Researcher: The surface this binder covers is a set of strands and adjoining loops on a laminin G-like domain of mouse laminin subunit alpha-3.

The target sequence is: VRTASFSRGGQMSFTNLDVPSLDRFQLSFGFQTFQPSGTLLNHQTRTSSLLVTLEDGHIALSTRDSSSPIFKSPGTYMDGLLHHVSVISDTSGLRLLIDDQVLRRNQRLASFSNAQQSLSMGGGYFEGCISNVFVQRMSQSPEVLDMASKSTKRDAFLGGC

The starting design, a 63-residue minibinder, is: GPSPRFLELEARMRRAAEEGDEDAFRRAAAEQFASKDMQSPEGIIRRTQQILLWEELRAERAR

Folding the sequences together gives this model.
Amino acid sequence: VRTASFSRGGQMSFTNLDVPSLDRFQLSFGFQTFQPSGTLLNHQTRTSSLLVTLEDGHIALSTRDSSSPIFKSPGTYMDGLLHHVSVISDTSGLRLLIDDQVLRRNQRLASFSNAQQSLSMGGGYFEGCISNVFVQRMSQSPEVLDMASKSTKRDAFLGGC
Amino acid sequence: GPSPRFLELEARMRRAAEEGDEDAFRRAAAEQFASKDMQSPEGIIRRTQQILLWEELRAERAR
Repeated sequence: VRTASFSRGGQMSFTNLDVPSLDRFQLSFGFQTFQPSGTLLNHQTRTSSLLVTLEDGHIALSTRDSSSPIFKSPGTYMDGLLHHVSVISDTSGLRLLIDDQVLRRNQRLASFSNAQQSLSMGGGYFEGCISNVFVQRMSQSPEVLDMASKSTKRDAFLGGC
Repeated sequence: GPSPRFLELEARMRRAAEEGDEDAFRRAAAEQFASKDMQSPEGIIRRTQQILLWEELRAERAR
């Protein structure tokens, strides 16, 4: 199952993921919403986090080490249409891709431990759909999240998009 | 793997990026976005790589 729908404030959380160390990676997902605010995706380890949110319709990317977003999109993404988001970290730095637009920053993320990783989707005022969540690491096949995997769900449902 | 049409569009995007033809790039990228291949990680990753190439070449030309 590659899609989930979320009622307002709905959340889906996966803990104790057995994911290899993130050295260079692409984290990708699709979403649809009419809501201007909410959490889209939060990937956490013991020491760090990668948080993607909506703020007045703008997509924002934040980490635990910063009090403000690293990126904030110039456009808005609350029109109910499908949008694709990719977070890309490599030797060229950190970039956020939304549909066909690239935001670029020459800041490296802190190293992520692969122990005790968790991933959550939704939260805050988010209402809508999240789909096709995957991680691609250098020289490895993409690892697609099966949303039917063991998780904690609140006002979040498999499929429905 | 990706469909033949998706790969044809990828080649058009690469050529457009090398030539600096933004209209051709955006048209091919938009058709890829609408394709069924965007339901797979391989399609998404491939398209992402072409968009990053475009932005790098565009930035070089602006210098």

How do they meet?

Modeller: All structures and binding effects here are computed predictions, with no experimental measurement behind them. The binder's third helix lies across the target's hydrophobic Phe134, Leu97 and Val102, while its second helix and the connecting loop reach target His84, Asp99 and Asp100.

Researcher: What happens with valine in place of Ile44 and leucine in place of Thr48, both in the binder's third helix?

Modeller: Predicted affinity falls sharply. Originally, Ile44 rests against target His84 and Phe134, and Thr48 against target Leu97. The mutant cannot be placed reliably on the target, and neither substitution can be blamed alone.

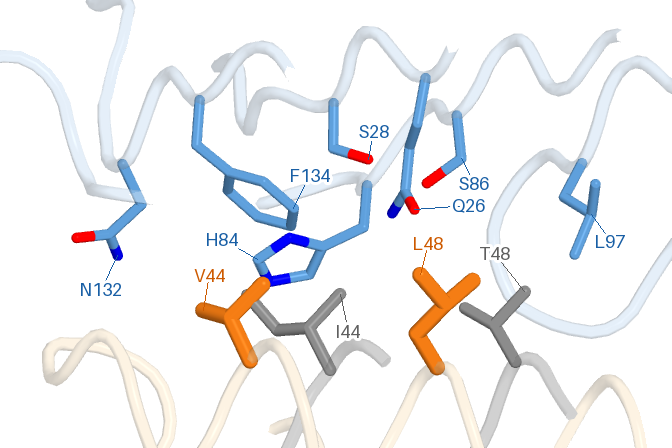
Valine in place of Ile44 and leucine in place of Thr48, with old side chains gray, new ones orange, and target residues including His84, Leu97 and Phe134 blue. The close-ups each come from a single predicted structure, whose polar contacts are dashed; the text follows the consensus of the predictions, so the two can differ.

Researcher: And proline in place of Thr48, alone?

Modeller: That is a poorer predicted binder. The side chain trades target Leu97 for Ser86, and despite added contacts elsewhere, binder Arg26 loses its hydrogen bond and salt bridge to target Asp100. Proline may distort the helix and shift the fit.

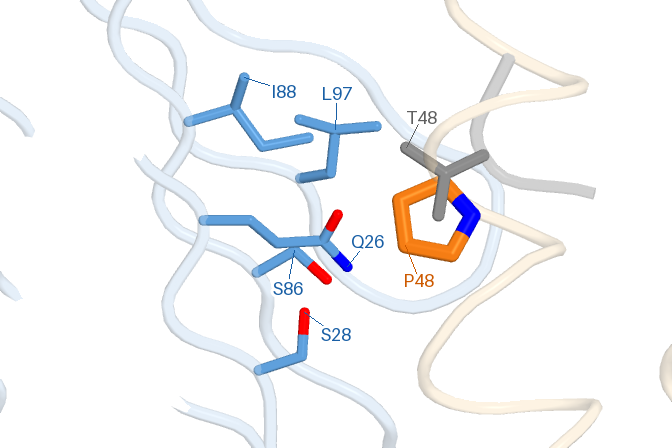
Proline in place of Thr48, with target Ser86 and Leu97.

Researcher: Further along that helix, what about valine in place of Glu55?

Modeller: It is predicted to weaken binding greatly. Both side chains touch target Val102, but binder Leu52 loses that residue, and binder Ile45 loses target Gln136. Glutamate's charge probably suits the nearby target arginines, and valine is also less suited to a helix.

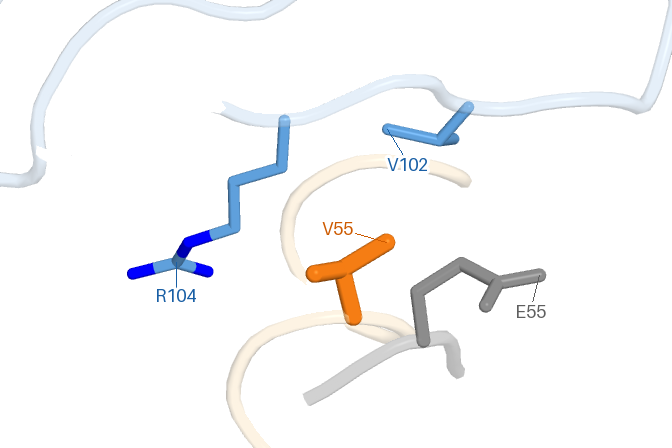
Valine in place of Glu55, with target Val102 and Arg104.

Researcher: Near the helix's start, how do lysine in place of Pro41 and tryptophan in place of Ile44 fare?

Modeller: The calculation strongly disfavors them. Pro41 normally nestles against target Phe134, Pro142 and Val144, with Ile44 sharing Phe134. No dependable bound arrangement emerges, perhaps because the larger side chains crowd this patch.

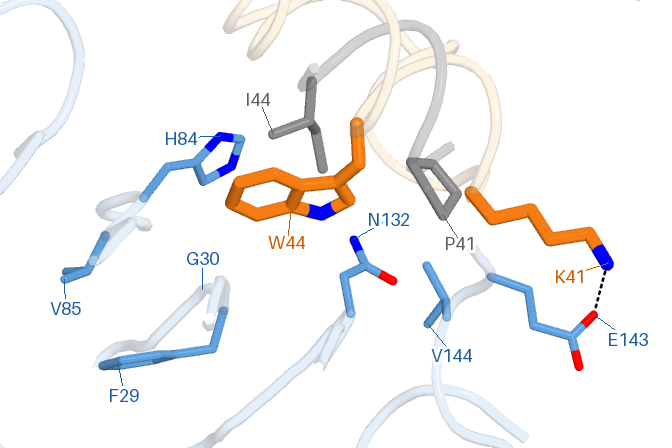
Lysine in place of Pro41 and tryptophan in place of Ile44, with target His84, Asn132 and Val144.

Researcher: What about threonine in place of Ile44 with phenylalanine in place of Arg47, one turn along?

Modeller: This mutant is a far poorer predicted binder. Its position is too uncertain to assign contacts. Threonine brings polarity to a hydrophobic contact, and phenylalanine cannot reproduce Arg47's hydrogen bond to the backbone of target Asp99, but their separate costs are unknown.

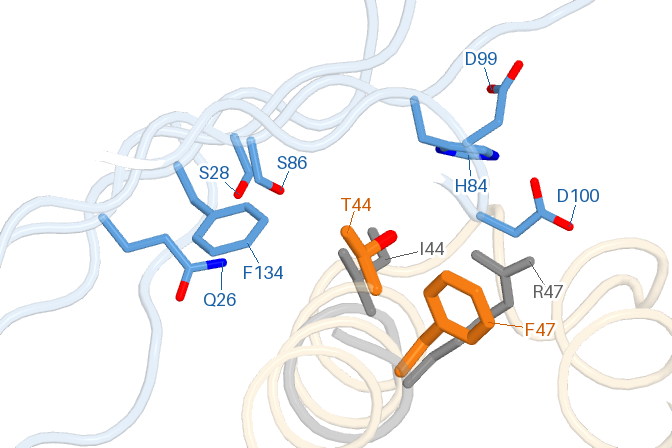
Threonine in place of Ile44 and phenylalanine in place of Arg47, with target His84, Asp99 and Phe134.

Researcher: And valine in place of Pro41 with methionine in place of Leu52, also in the third helix?

Modeller: Predicted affinity falls. Valine keeps proline's partners and adds target Asn132. Methionine keeps target Ile88 and exchanges Val102 for Arg95 and Leu97. Binder Ile45 loses target Gln136, but the contacts offer no clear explanation.

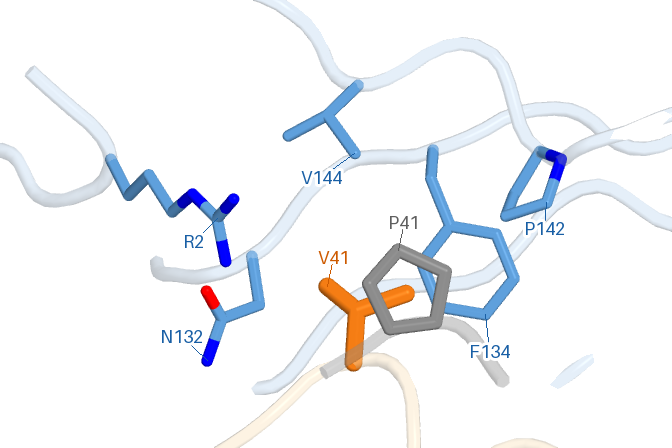
Valine in place of Pro41, with target Asn132, Phe134, Pro142 and Val144.

Researcher: What comes of threonine in place of Ser40, in the loop, and glutamate in place of Arg58, in the third helix?

Modeller: Predicted affinity rises, and both enter the best design so far. Ser40 only grazes target Arg2, while Arg58 and both new residues have no stable target partner. The contacts do not explain the gain.

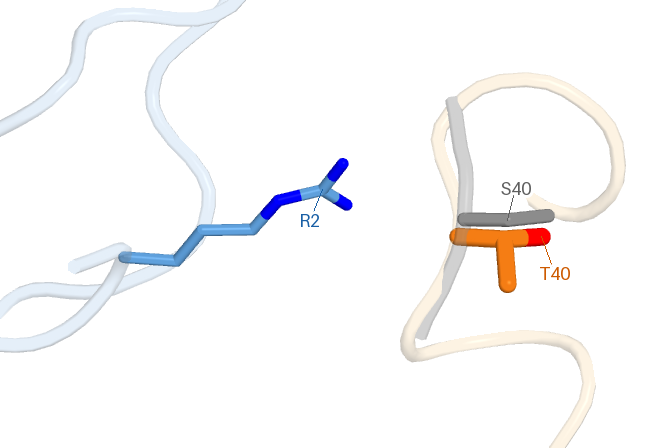
Threonine in place of Ser40, with target Arg2.

Researcher: On that background, what does glutamine in place of Ile45 do in the third helix?

Modeller: It is expected to hurt badly. Isoleucine lies against target Phe134, Gln136 and Pro142, whereas glutamine offers a hydrogen bond to target Gln26. That bond apparently cannot repay the lost nonpolar packing.

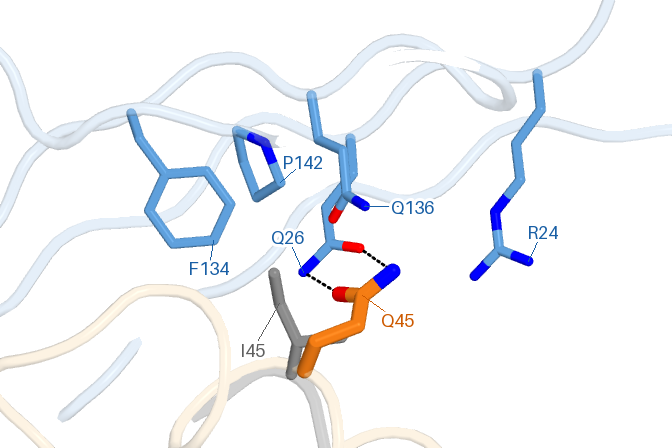
Glutamine in place of Ile45, with target Gln26, Phe134, Gln136 and Pro142.

Researcher: How about threonine in place of Phe33, in the second helix, with leucine in place of Ile44?

Modeller: Predicted affinity falls steeply. In the best design so far, Phe33 covers target Leu82, His83, His84 and Asp99; threonine holds none of them. Leucine retains target His84 and Phe134 and adds Asn132. Either the lost cover or leucine's different branching could be responsible.

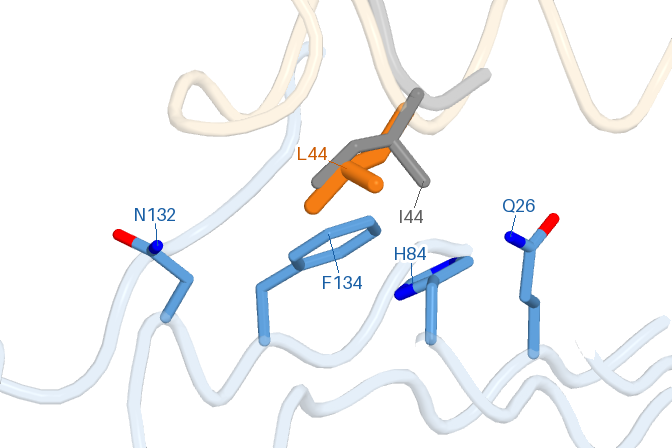
Leucine in place of Ile44, with target His84, Asn132 and Phe134.

Researcher: And arginine in place of Phe33 with glutamate in place of Leu52?

Modeller: Predicted affinity is about unchanged, so neither is kept. Arginine retains only target Asp99 from the ring's partners and forms a salt bridge with Asp100, while binder Arg26 loses its own. Where leucine touches target Ile88 and Arg95, glutamate pairs with Arg95 and Arg104 and touches Leu97. New charge pairs may offset lost packing.

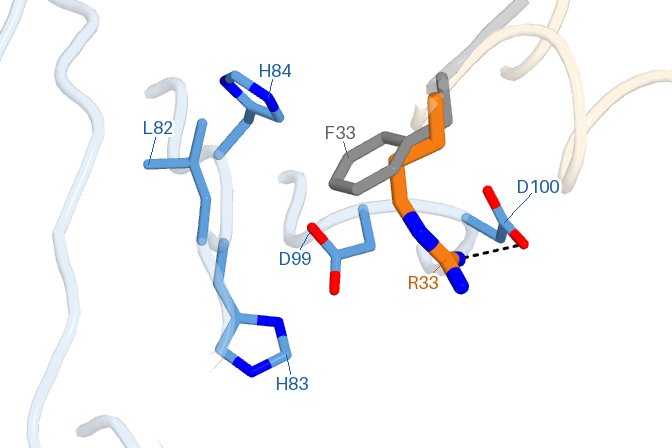
Arginine in place of Phe33, with target His84, Asp99 and Asp100.

Researcher: In the third helix, what about tryptophan in place of Ile45 and valine in place of Ile51?

Modeller: Together they are predicted to weaken binding severely. Tryptophan keeps target Phe134 and Pro142 but swaps Gln136 for Gln140. Valine keeps target Leu97 but loses Asp100, which also loses its salt bridge to binder Arg26. Too much bulk at one site or too little at the other may unsettle the helix.

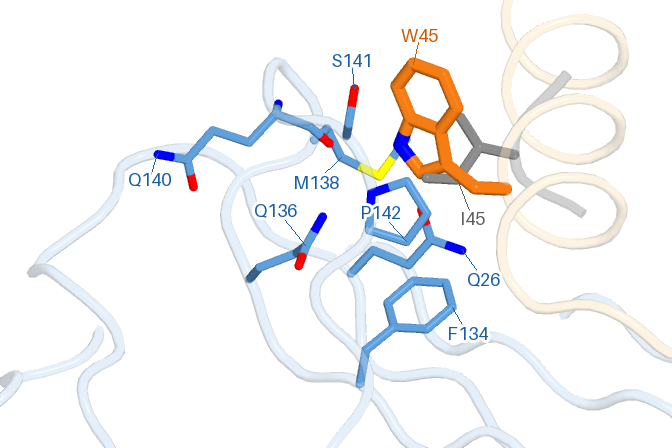
Tryptophan in place of Ile45, with target Phe134, Gln140 and Pro142.

Researcher: What follows from lysine in place of Phe33 and, in the loop, tyrosine in place of Met38?

Modeller: A much poorer predicted binder. Lysine forms a salt bridge with target Asp99 but gives up the ring's other partners. Methionine only brushes target His84, whereas tyrosine engages Leu82, His84 and Asp99. Meanwhile, binder Pro41 and Ile45 lose target Pro142 and Gln136 respectively, suggesting that local gains cost the third helix its fit.

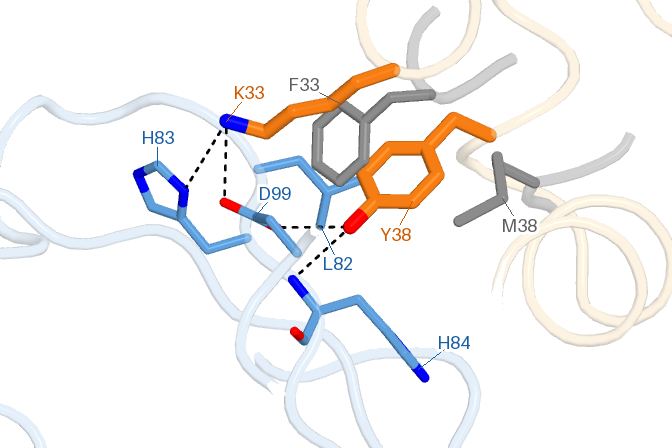
Lysine in place of Phe33 and tyrosine in place of Met38, with target Leu82, His84 and Asp99.

Researcher: And proline in place of Gln39, in the loop, with glutamate in place of Pro41?

Modeller: The pair is heavily disfavored by the calculation, and no trustworthy complex results. Proline cannot make Gln39's side-chain hydrogen bond to target Asn132, and glutamate brings charge to the nonpolar patch around target Phe134. Either might contribute.

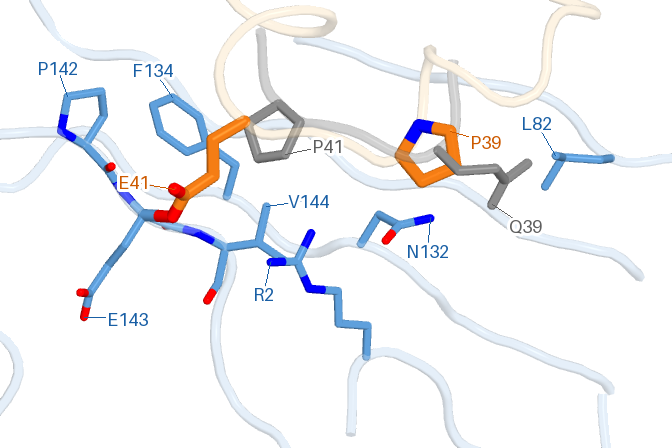
Proline in place of Gln39 and glutamate in place of Pro41, with target Asn132, Phe134 and Pro142.

Researcher: What does valine in place of Ile44 do by itself?

Modeller: It is predicted to strengthen binding, and joins the best design so far. Valine keeps target His84 and Phe134, although binder Gln39 loses its hydrogen bond to target Asn132. A smaller, still nonpolar, branched side chain may fit more easily. This points to Leu48, or the combination, as the first mutant's problem, though the background differs.

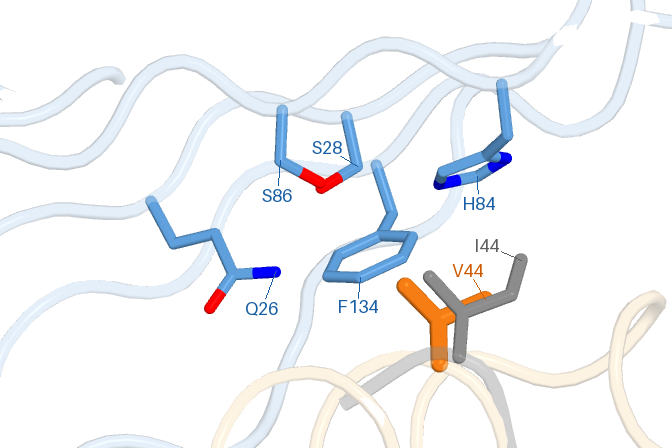
Valine in place of Ile44, with target His84 and Phe134.

Researcher: How about histidine in place of Arg26, in the second helix, and lysine in place of Glu55?

Modeller: They are expected to hurt. Histidine hydrogen-bonds to target Asp100 but lacks arginine's salt bridge. Lysine still touches target Val102 but loses the bridge that Glu55 now makes with target Arg104. Losing either charge pair could explain the decline.

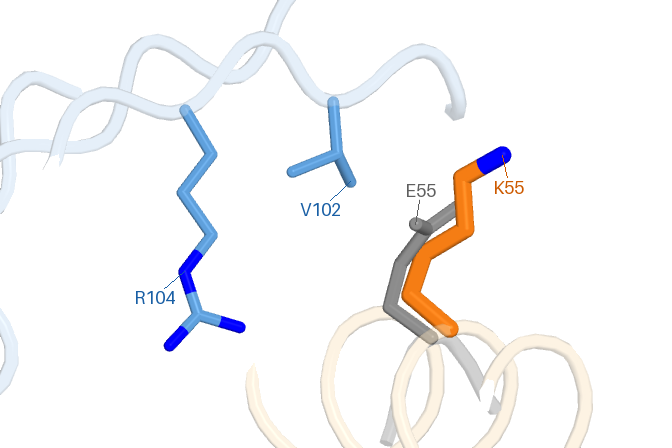
Lysine in place of Glu55, with target Val102 and Arg104.

Researcher: And leucine in place of Phe33 with asparagine in place of Arg47?

Modeller: This is a better predicted binder, and both are kept. Leucine retains only target Asp99, which asparagine merely skims instead of bonding to its backbone. Binder Leu52 gains target Leu97, while binder Val44 loses target His84. These mostly reduced contacts do not explain the improvement, and neither substitution earns the credit alone.

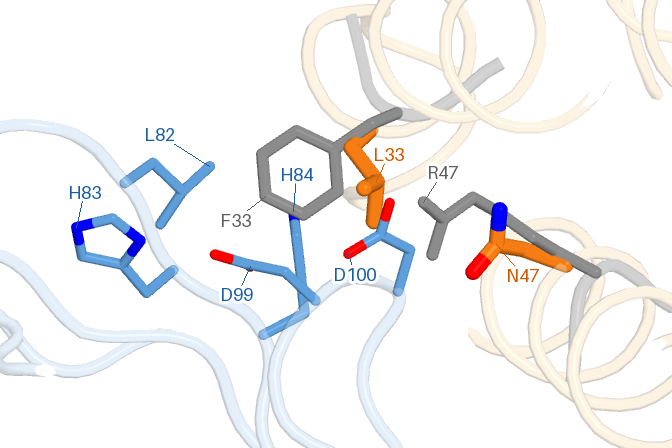
Leucine in place of Phe33 and asparagine in place of Arg47, with target His84, Asp99 and Asp100.

Researcher: What about tryptophan in place of Gln39 and alanine in place of Pro41?

Modeller: Predicted affinity falls a long way. Gln39 only lightly touches target Arg2 and Asn132, but Pro41 sits against target Phe134, Pro142 and Val144. Neither replacement holds a lasting contact. Losing proline's packing is a plausible cause, though tryptophan may contribute.

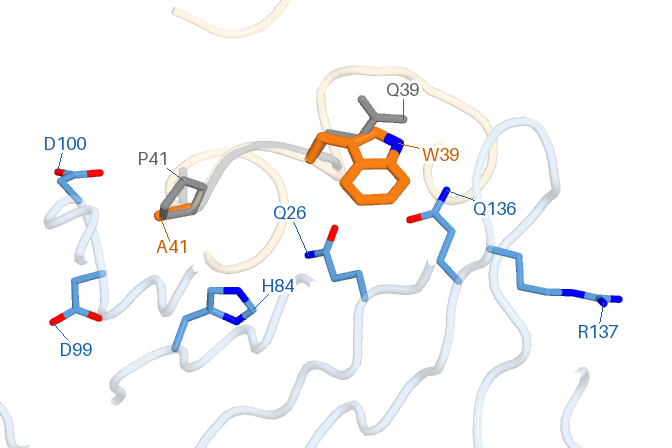
Tryptophan in place of Gln39 and alanine in place of Pro41, with the old binder overlaid on the new pose and target His84, Asp99 and Gln136 drawn.

Researcher: Which design is best overall?

Modeller: The one carrying Leu33, Thr40, Val44, Asn47 and Glu58. It is a far better predicted binder than the start, with a confidently modelled interface.

Its sequence is: GPSPRFLELEARMRRAAEEGDEDAFRRAAAEQLASKDMQTPEGVIRNTQQILLWEELEAERAR

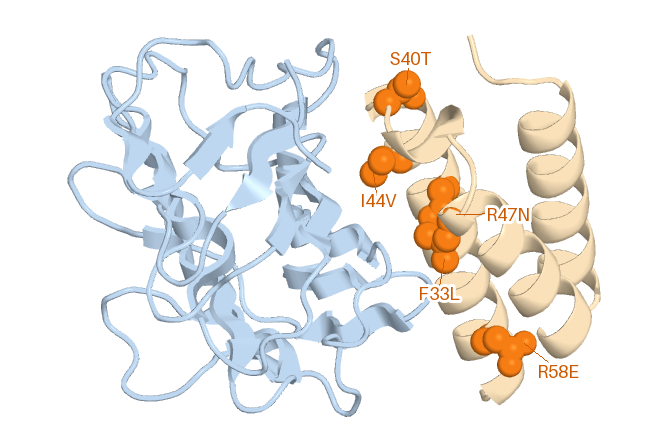
The whole final complex, with the target pale blue, the binder pale orange and side chains that differ from the start as orange spheres.

Researcher: So what does this target want from a binder?

Modeller: The predictions favor a helix with a compact, largely nonpolar face. Binder Pro41, Val44 and Ile45 gather around target Phe134, and binder Thr48, Ile51 and Leu52 cover target Leu97. Complementary charges border this core: binder Arg26 meets target Asp100, and binder Glu55 meets target Arg95 and Arg104. Near target Asp99, binder Leu33 and Asn47 are favored as a pair, as are Thr40 and Glu58 outside the contact surface.

The calculations disfavor glutamine at binder position 45, proline at 48 and valine at 55. Every mutant replacing Pro41, or putting tryptophan at 44 or 45, is also disfavored, though each carries a second substitution. Extra contacts alone do not reliably raise predicted affinity; the predictions appear to favor preserving the close fit of the third helix and the charge pairs beside it.